Student: The target is a type II toxin-antitoxin system HicA family toxin from Anaerolineae, possibly a single domain of it: MPKLRRLNGLDLVRIFEQFGFVVIRIRGSHHVLRRSSKVLHADGTVHEETQTVNIPVHGAKPLGSGLLKRIYRESSLYLSEDDLRTHFYSD

The starting nanobody, numbered sequentially along its chain, is: QVQLQESGGGLVQAGGSLRLSCAASGSTFSIKLMGWYRQAPGKEREFVAGILRNGATAYADSVKGRFTISRDNDTVYLQMNSLKPEDTAVYYCAALRTRSFTAPGPSAYWGQGTQVTVSS

Predicted starting complex, target first:
């Protein structure tokens, strides 16, 4: 069974930067990352979509598994789950 | 793994036509969008055309009406008509695991590229 990695906030920031996100704001311990993309829908329409993810950064402290899984699930709505899985889970 | 095999590039006079082909093989079940991107010297790689399995298409504004993307199973074609010198670039076939075509992600599969040169 795949094992959820122990990731801290900076690890997640670096992961999302690989998917084209940019840190646009730091508010307290939270890094706000954003990207815009054009998405081709099955009905042939193209929509420009903006995605935002908010990542708490507390030094080297790993995120709790519940929060990490929520970030994974929410991000899989607009990122390829196959791409995300390799960053969040080990074999 | 997905392997992409491109063909069809070359040198052509302005106003001419070329047809690019890209065959995908391997574990293609996760591929949602196939298409072409291009990169001219000194410029960033840009989206040209893409197609979903159900046939839905998108084109960059600069090629609409001149280029037509089509597919036959895991092989996609780009018919390029009325070519202009500004179409000169290396054209890359891409296979994406997402429908987000402006940000294909680090695990997108890429061909090696084929040169298209349009002389005036």
């Amino acid at each position: 069974m795949p094992k959820l990695r122990r990731l801290n906030g900076l690890d997640l920031v670096r992961i999302f930067e690989q998917f084209g996100f940019v840190v646009i704001r730091i508010r307290g311990s939270h890094h706000v990352l954003r990207r815009s993309s054009k998405v081709l829908h099955a009905d042939g329409t193209v929509h420009e979509e903006t995605q935002t993810v908010n990542i708490p950064v507390h030094g080297a402290k790993p995120l709790g598994s519940g929060l990490l899984k929520r970030i994974y699930r929410e991000s899989s709505l607009y990122l390829s789950e196959d791409d995300l899985r390799t960053h969040f889970y080990s074999d | 793994q997905v392997q992409l095999q491109e063909s069809g590039g070359g040198l052509v006079q302005a106003g001419g036509s070329l047809r690019l082909s890209c065959a995908a093989s391997g574990s293609t079940f996760s591929i949602k969008l196939m298409g072409w991107y291009r990169q001219a010297p000194g410029k960033e790689r840009e989206f040209v055309a893409g197609i979903l399995r159900n046939g839905a298409t998108a084109y960059a504004d600069s090629v609409k009406g001149r280029f037509t993307i089509s597919r036959d199973n895991d092989t996609v074609y780009l018919q390029m008509n009325s070519l202009k010198p500004e179409d000169t670039a290396v054209y890359y076939c891409a296979a994406l695991r997402t429908r987000s075509f402006t940000a294909p992600g680090p695990s997108a599969y890429w061909g090696q590229g084929t040169q298209v040169t349009v002389s005036s």

Tutor: All structures here, and all verdicts on whether a change strengthens, weakens or maintains binding, are computed rather than measured.

Student: What happens in the first trial, with R99→L and F101→D in the binder's CDR3?

Tutor: The variant is predicted to bind more weakly than the start, which remains the running best. R99 and F101 originally pair backbones with the target's strand at L40 and K38. R99 also hydrogen-bonds to target H41, while F101 packs against K38, V39, L40 and V46. The variant has no reliable pose, plausibly because leucine lacks arginine's polar tip and aspartate suits a greasy patch poorly.

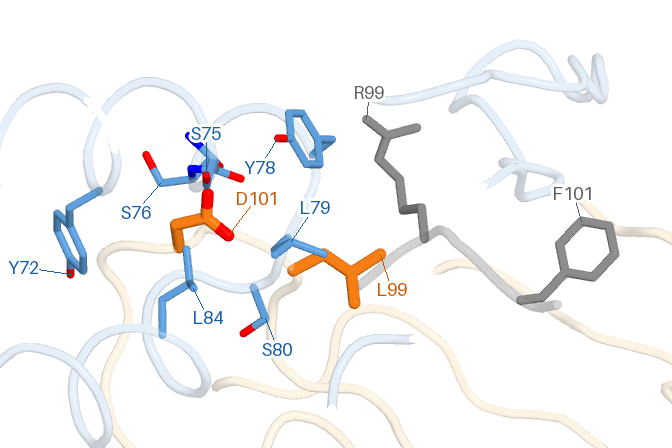
R99→L and F101→D overlaid on the earlier pose near target Y78, L79 and S80, with old side chains gray, new ones orange and target residues blue. Throughout, dashed lines are the polar contacts of just the one model drawn; the text counts only contacts that most of the models share.

Student: And F101→L with T102→E?

Tutor: Weaker binding is predicted, so neither is kept. Binder T102 lies against target K38 and hydrogen-bonds to its backbone. No dependable pose emerges; leucine may cover less than the aromatic ring, or glutamate may be too long.

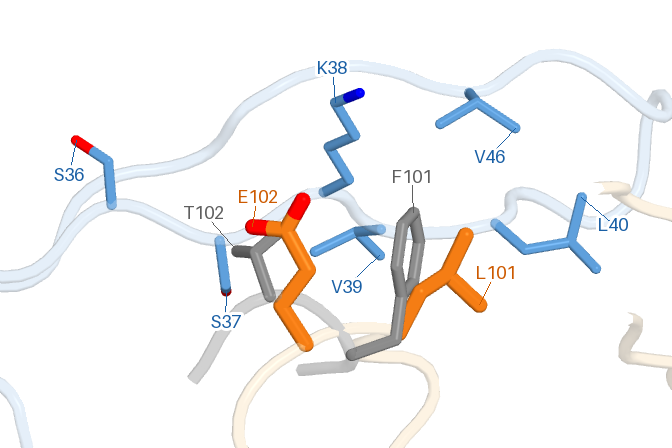
F101→L and T102→E beside target K38, V39, L40 and V46.

Student: What about N54→W in CDR2, with R99→F?

Tutor: This too is predicted to bind more weakly than the start. Binder N54 hydrogen-bonds to the backbone of target A42, in a loop. Bulky rings may replace the polar contacts of N54 and R99 poorly, though the new pose is uncertain.

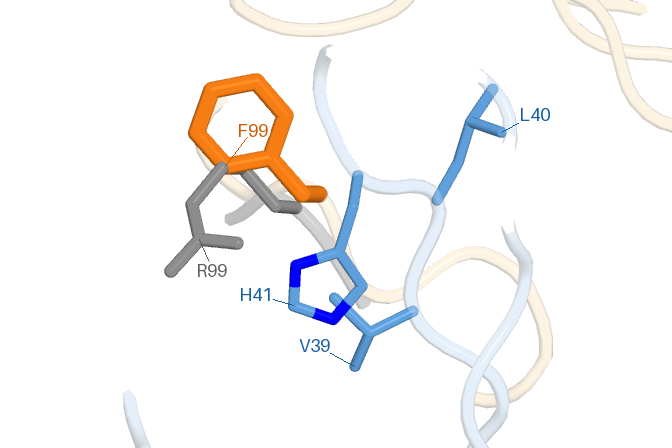
R99→F beside target V39, L40 and H41.

Student: How do L33→I in CDR1 and G50→R in CDR2 fare?

Tutor: Predicted binding is far weaker, and the start stands. Binder L33 rests on target L40, which G50 only grazes. A long, charged arginine could crowd that hydrophobic spot, but there is no trustworthy pose to check.

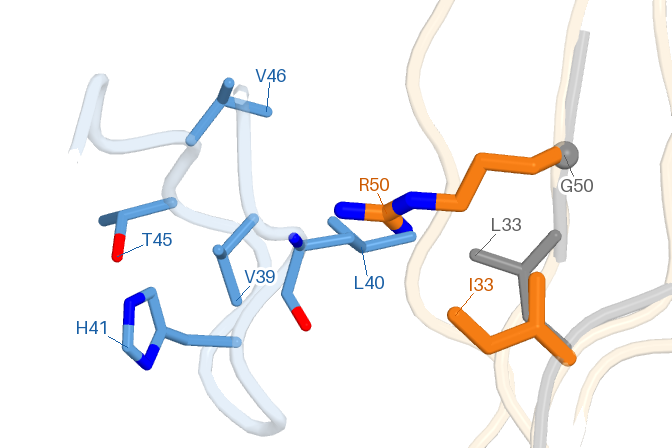
L33→I and G50→R overlaid on the earlier pose near target L40 and V46.

Student: What do T102→D and S107→P do in CDR3?

Tutor: The pair is predicted to bind more tightly and becomes the running best. D102 keeps threonine's contacts with target K38 and adds packing on S37. Position 107 trades a hydrogen bond to target D83 for packing on Y78 and L79, which suit proline's nonpolar ring.

Binder P104 now packs on target F19, as P106 did before, and makes a backbone hydrogen bond to R35, which binder A103 also touches. Binder R97 loses its salt bridge to target D83. The loop seems to settle differently, but neither swap can take sole credit.

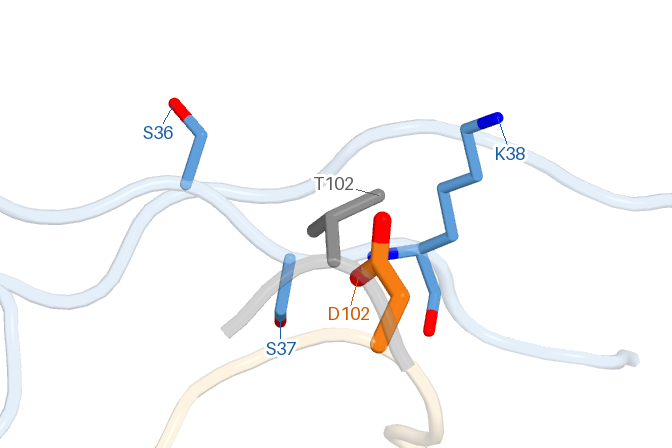
T102→D beside target S36, S37 and K38.

Student: Suppose that design takes R97→I and R99→G?

Tutor: It is expected to bind far more weakly, so both are dropped. No convincing pose forms. Binder R97 has no steady target contact by now, which makes R99 the likelier culprit: glycine has no side chain to reach target V39 or H41.

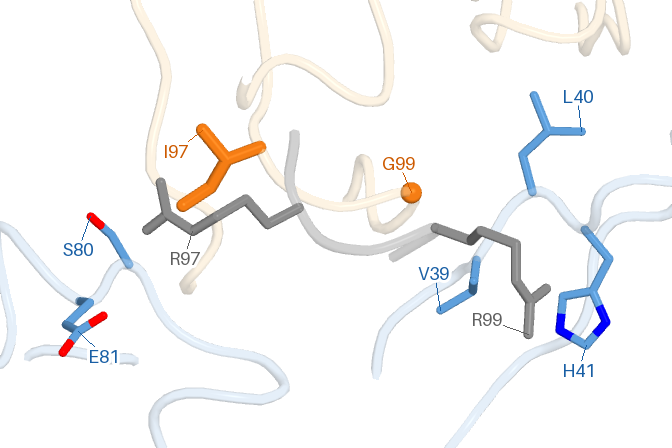
R97→I and R99→G near target V39, L40, H41 and S80.

Student: And T57→A in CDR2, with P106→L in CDR3?

Tutor: Tighter binding is predicted, making this the running best. Position 57 skims target L40 and G44 before and after. Position 106 goes from brushing target Y78 and S80 to brushing only S80, and binder A103 stops packing on R35. These contacts don't explain the gain.

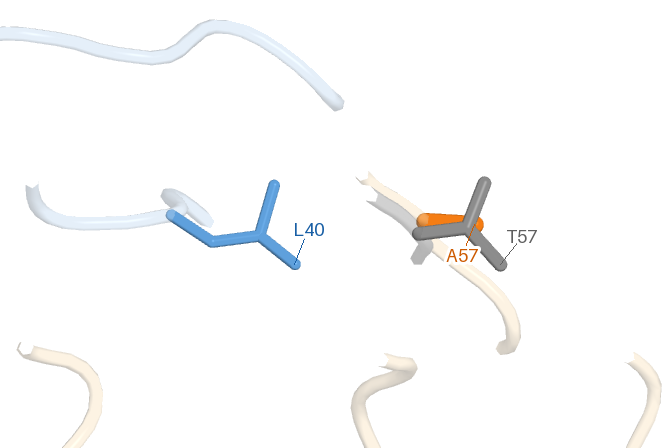
T57→A near target L40.

Student: What comes of S100→I and A103→S in CDR3?

Tutor: This variant is predicted to bind more tightly and takes over as the running best. Binder position 100 switches from hydrogen-bonding with target S37 to packing against it, while S103 supplies a hydrogen bond to S37 where alanine hardly made contact. The swaps may be complementary, adding nonpolar cover while keeping a polar partner.

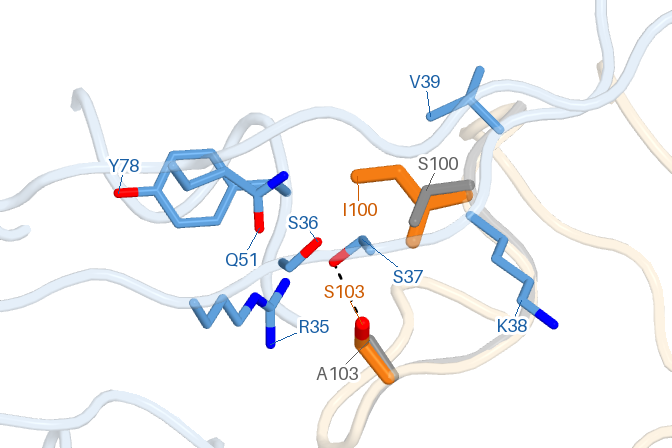
S100→I and A103→S around target R35, S37 and V39.

Student: Then L52→M in CDR2, with P104→T?

Tutor: Modelled binding is far weaker, and the pair is discarded. M52 keeps leucine's packing on target L40 and reaches A42, but T104 loses proline's hold on F19 and R35. Binder L33 leaves target L40, G105 loses its backbone bond with S80, and P107 leaves Y78.

Binder R97 gains a salt bridge to target D82, and T98 packs on Y78, evidently without compensating. Proline may have been holding the loop in shape.

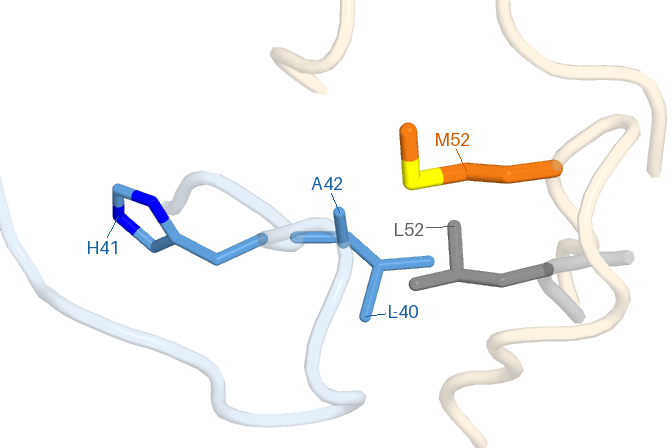
L52→M beside target L40, H41 and A42.

Student: How about A56→L in CDR2 and L106→Y?

Tutor: They are predicted to bind far more weakly than the running best, which stays. Binder A56 sits against target A42, and L106 only grazes S80. Either larger side chain might not fit, but the pose is too uncertain to tell.

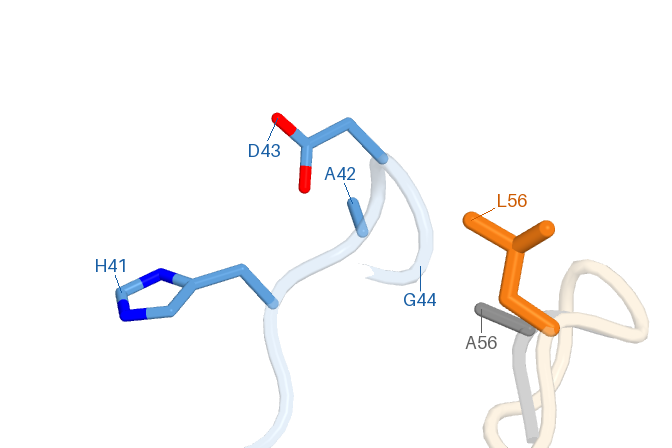
A56→L overlaid on the earlier pose near target H41, A42 and G44.

Student: What of A58→V in CDR2, with I100→H?

Tutor: Binding is predicted to weaken, so neither stays. V58 extends alanine's packing on target L40 to V46. H100 keeps the packing on target S37, hydrogen-bonds to it and reaches V39, and binder D102 also bonds to S37. However, binder A56 leaves target A42 and R99 loses its bond to H41. Those lost contacts may matter more than the new ones.

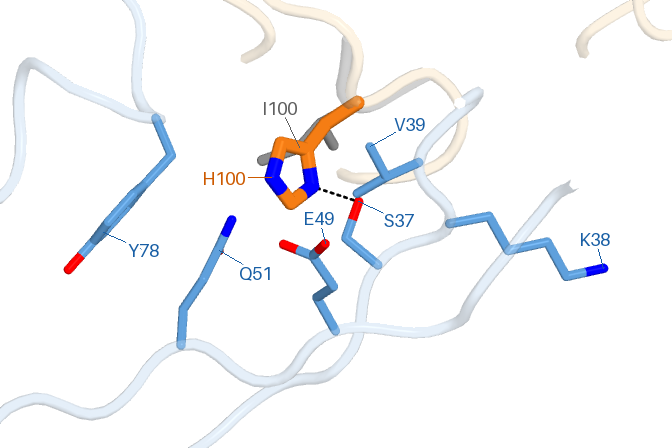
I100→H beside target S37, K38 and V39.

Student: And I100→S with D102→E?

Tutor: The prediction is much weaker binding, and both are set aside. E102 forms a salt bridge with target K38 but gives up aspartate's packing and its bond to K38's backbone. S100 hydrogen-bonds to target S37 instead of packing there, and binder S103 loses its own bond to S37. Close fit along the strand appears to outweigh an exposed charge pair.

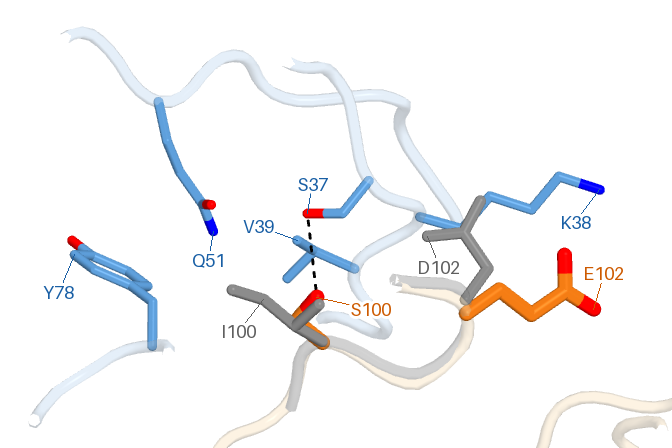
I100→S and D102→E beside target S37 and K38.

Student: What happens with D102→K and P104→M?

Tutor: This design is predicted to bind more weakly, leaving the running best unchanged. M104 retains proline's contacts with target F19 and R35. K102 packs on target K38 and pairs backbones with it, but leaves S37, as do binder I100 and S103. Binder R99 also loses its bond to target H41. Lysine's length, or its charge beside another lysine, may unsettle the loop.

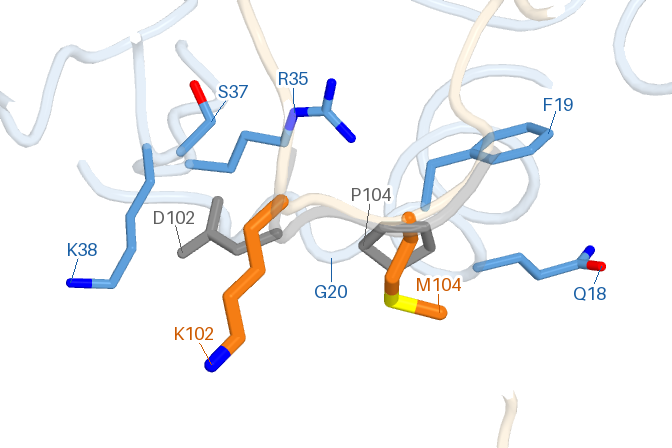
D102→K and P104→M near target F19, R35, S37 and K38.

Student: How does R99→I with S103→R turn out?

Tutor: It is computed to bind far more weakly and is not kept. I99 preserves the packing on target V39 and the backbone pairing with L40, but loses arginine's further bonds to H41 and L40's backbone. R103 trades serine's bond to target S37 for packing on R35 and S37 and a bond to S36's backbone. Binder I100 gains target V39, while A56 loses A42. The missing arginine at 99 is a plausible cause, though never tested alone.

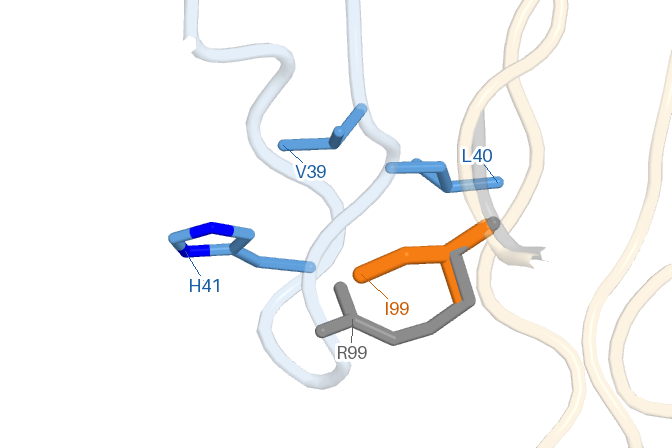
R99→I beside target V39, L40 and H41.

Student: What about A56→G with P104→D?

Tutor: Far weaker binding is expected, so the running best holds. Glycine removes the methyl group resting on target A42, and aspartate puts a charge where proline met target F19. Either could hurt; no reliable pose is found.

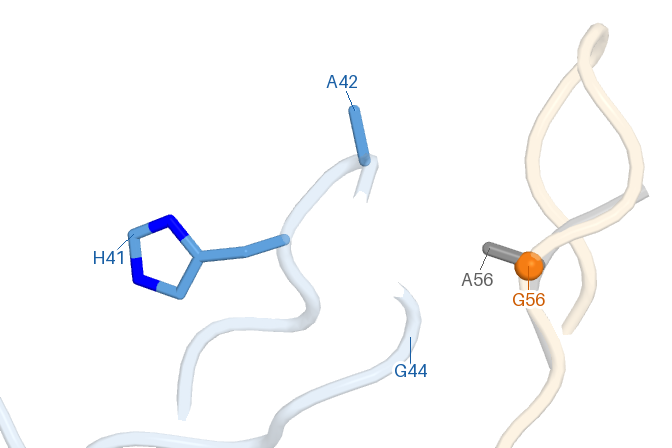
A56→G overlaid on the earlier pose near target H41, A42 and G44.

Student: And L52→F with I100→V?

Tutor: The pair is predicted to bind much more weakly and is dropped. F52 keeps the packing on target L40 and adds H41 and A42, while V100 still lies against S37. The contacts alone don't account for the loss.

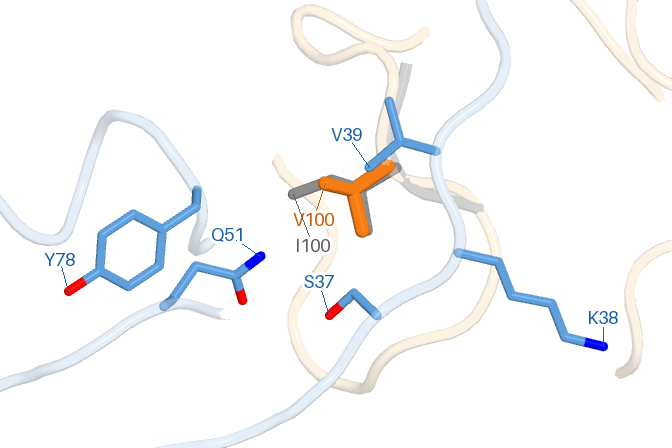
I100→V beside target S37, K38 and V39.

Student: What follows from N54→L and G105→V in CDR3?

Tutor: Predicted binding becomes far weaker, and neither carries forward. Leucine's side chain cannot make asparagine's bond to target A42. Binder G105 pairs backbones with target S80, perhaps in a shape that branched valine resists. Without a credible pose, both remain inferences.

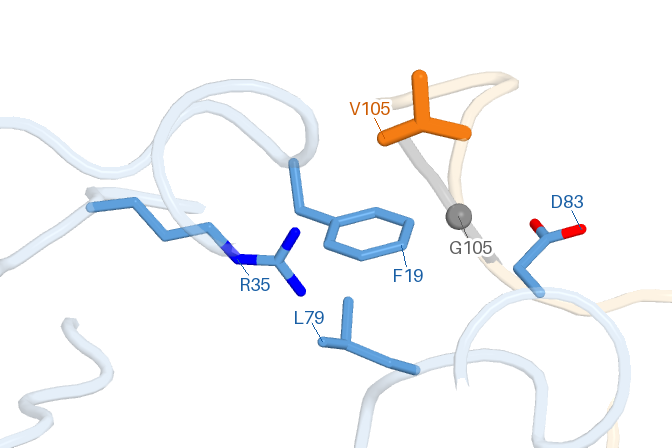
G105→V overlaid on the earlier pose near target F19, L79 and D83.

Student: And L33→D with P104→Y?

Tutor: This is predicted to bind far more weakly than the running best. Aspartate brings charge to where leucine met hydrophobic target L40, and tyrosine may disturb the loop beside target F19 and R35. The pose is again unresolved.

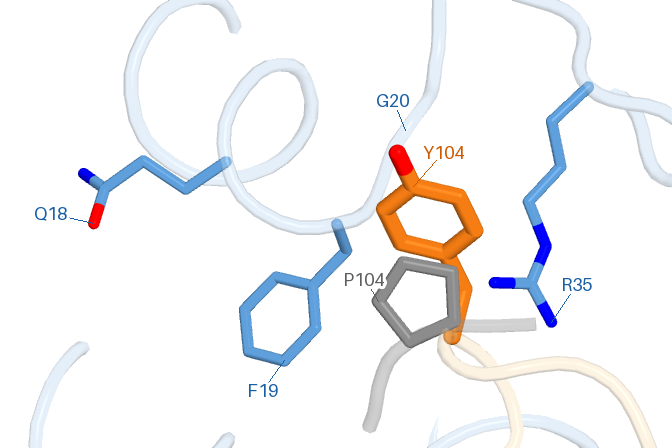
P104→Y beside target F19 and R35.

Student: Which design comes out best overall?

Tutor: The one carrying T57→A, S100→I, T102→D, A103→S, P106→L and S107→P. It has a confidently modelled interface and is predicted to bind far more tightly than the start: QVQLQESGGGLVQAGGSLRLSCAASGSTFSIKLMGWYRQAPGKEREFVAGILRNGAAAYADSVKGRFTISRDNDTVYLQMNSLKPEDTAVYYCAALRTRIFDSPGLPAYWGQGTQVTVSS

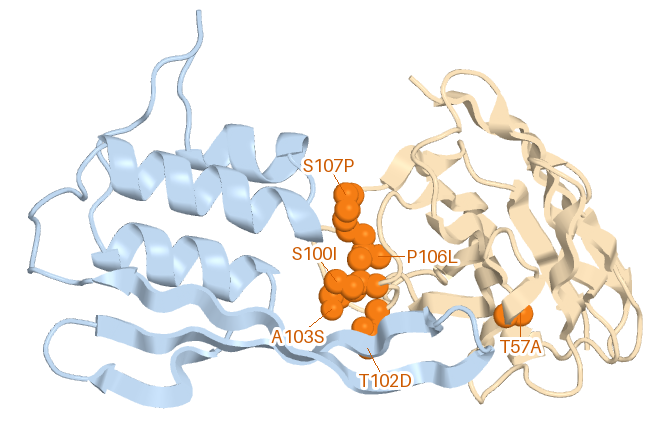
The final complex, with the target pale blue, the binder pale orange and the changed side chains as orange spheres.

Student: So what does this target want from a binder?

Tutor: The predictions favor a CDR3 running along the target's strand from S37 to H41, with arginine at binder position 99 for hydrogen bonds and phenylalanine at 101 for packing. Around target S37 and K38, they favor hydrophobic I100 together with short, polar D102 and S103.

Target L40 suits modest nonpolar side chains at binder L33, L52 and A58, while target A42 pairs with hydrogen-bonding N54 and small A56. Binder P104, G105 and P107 secure the patch formed by target F19, R35 and Y78 through S80.

They disfavor replacing R99, F101 or P104, putting charge against target L40, enlarging the CDR2 contact residues, and long side chains at 102, even for a salt bridge. Since the swaps all come in pairs, each single-position preference remains an inference.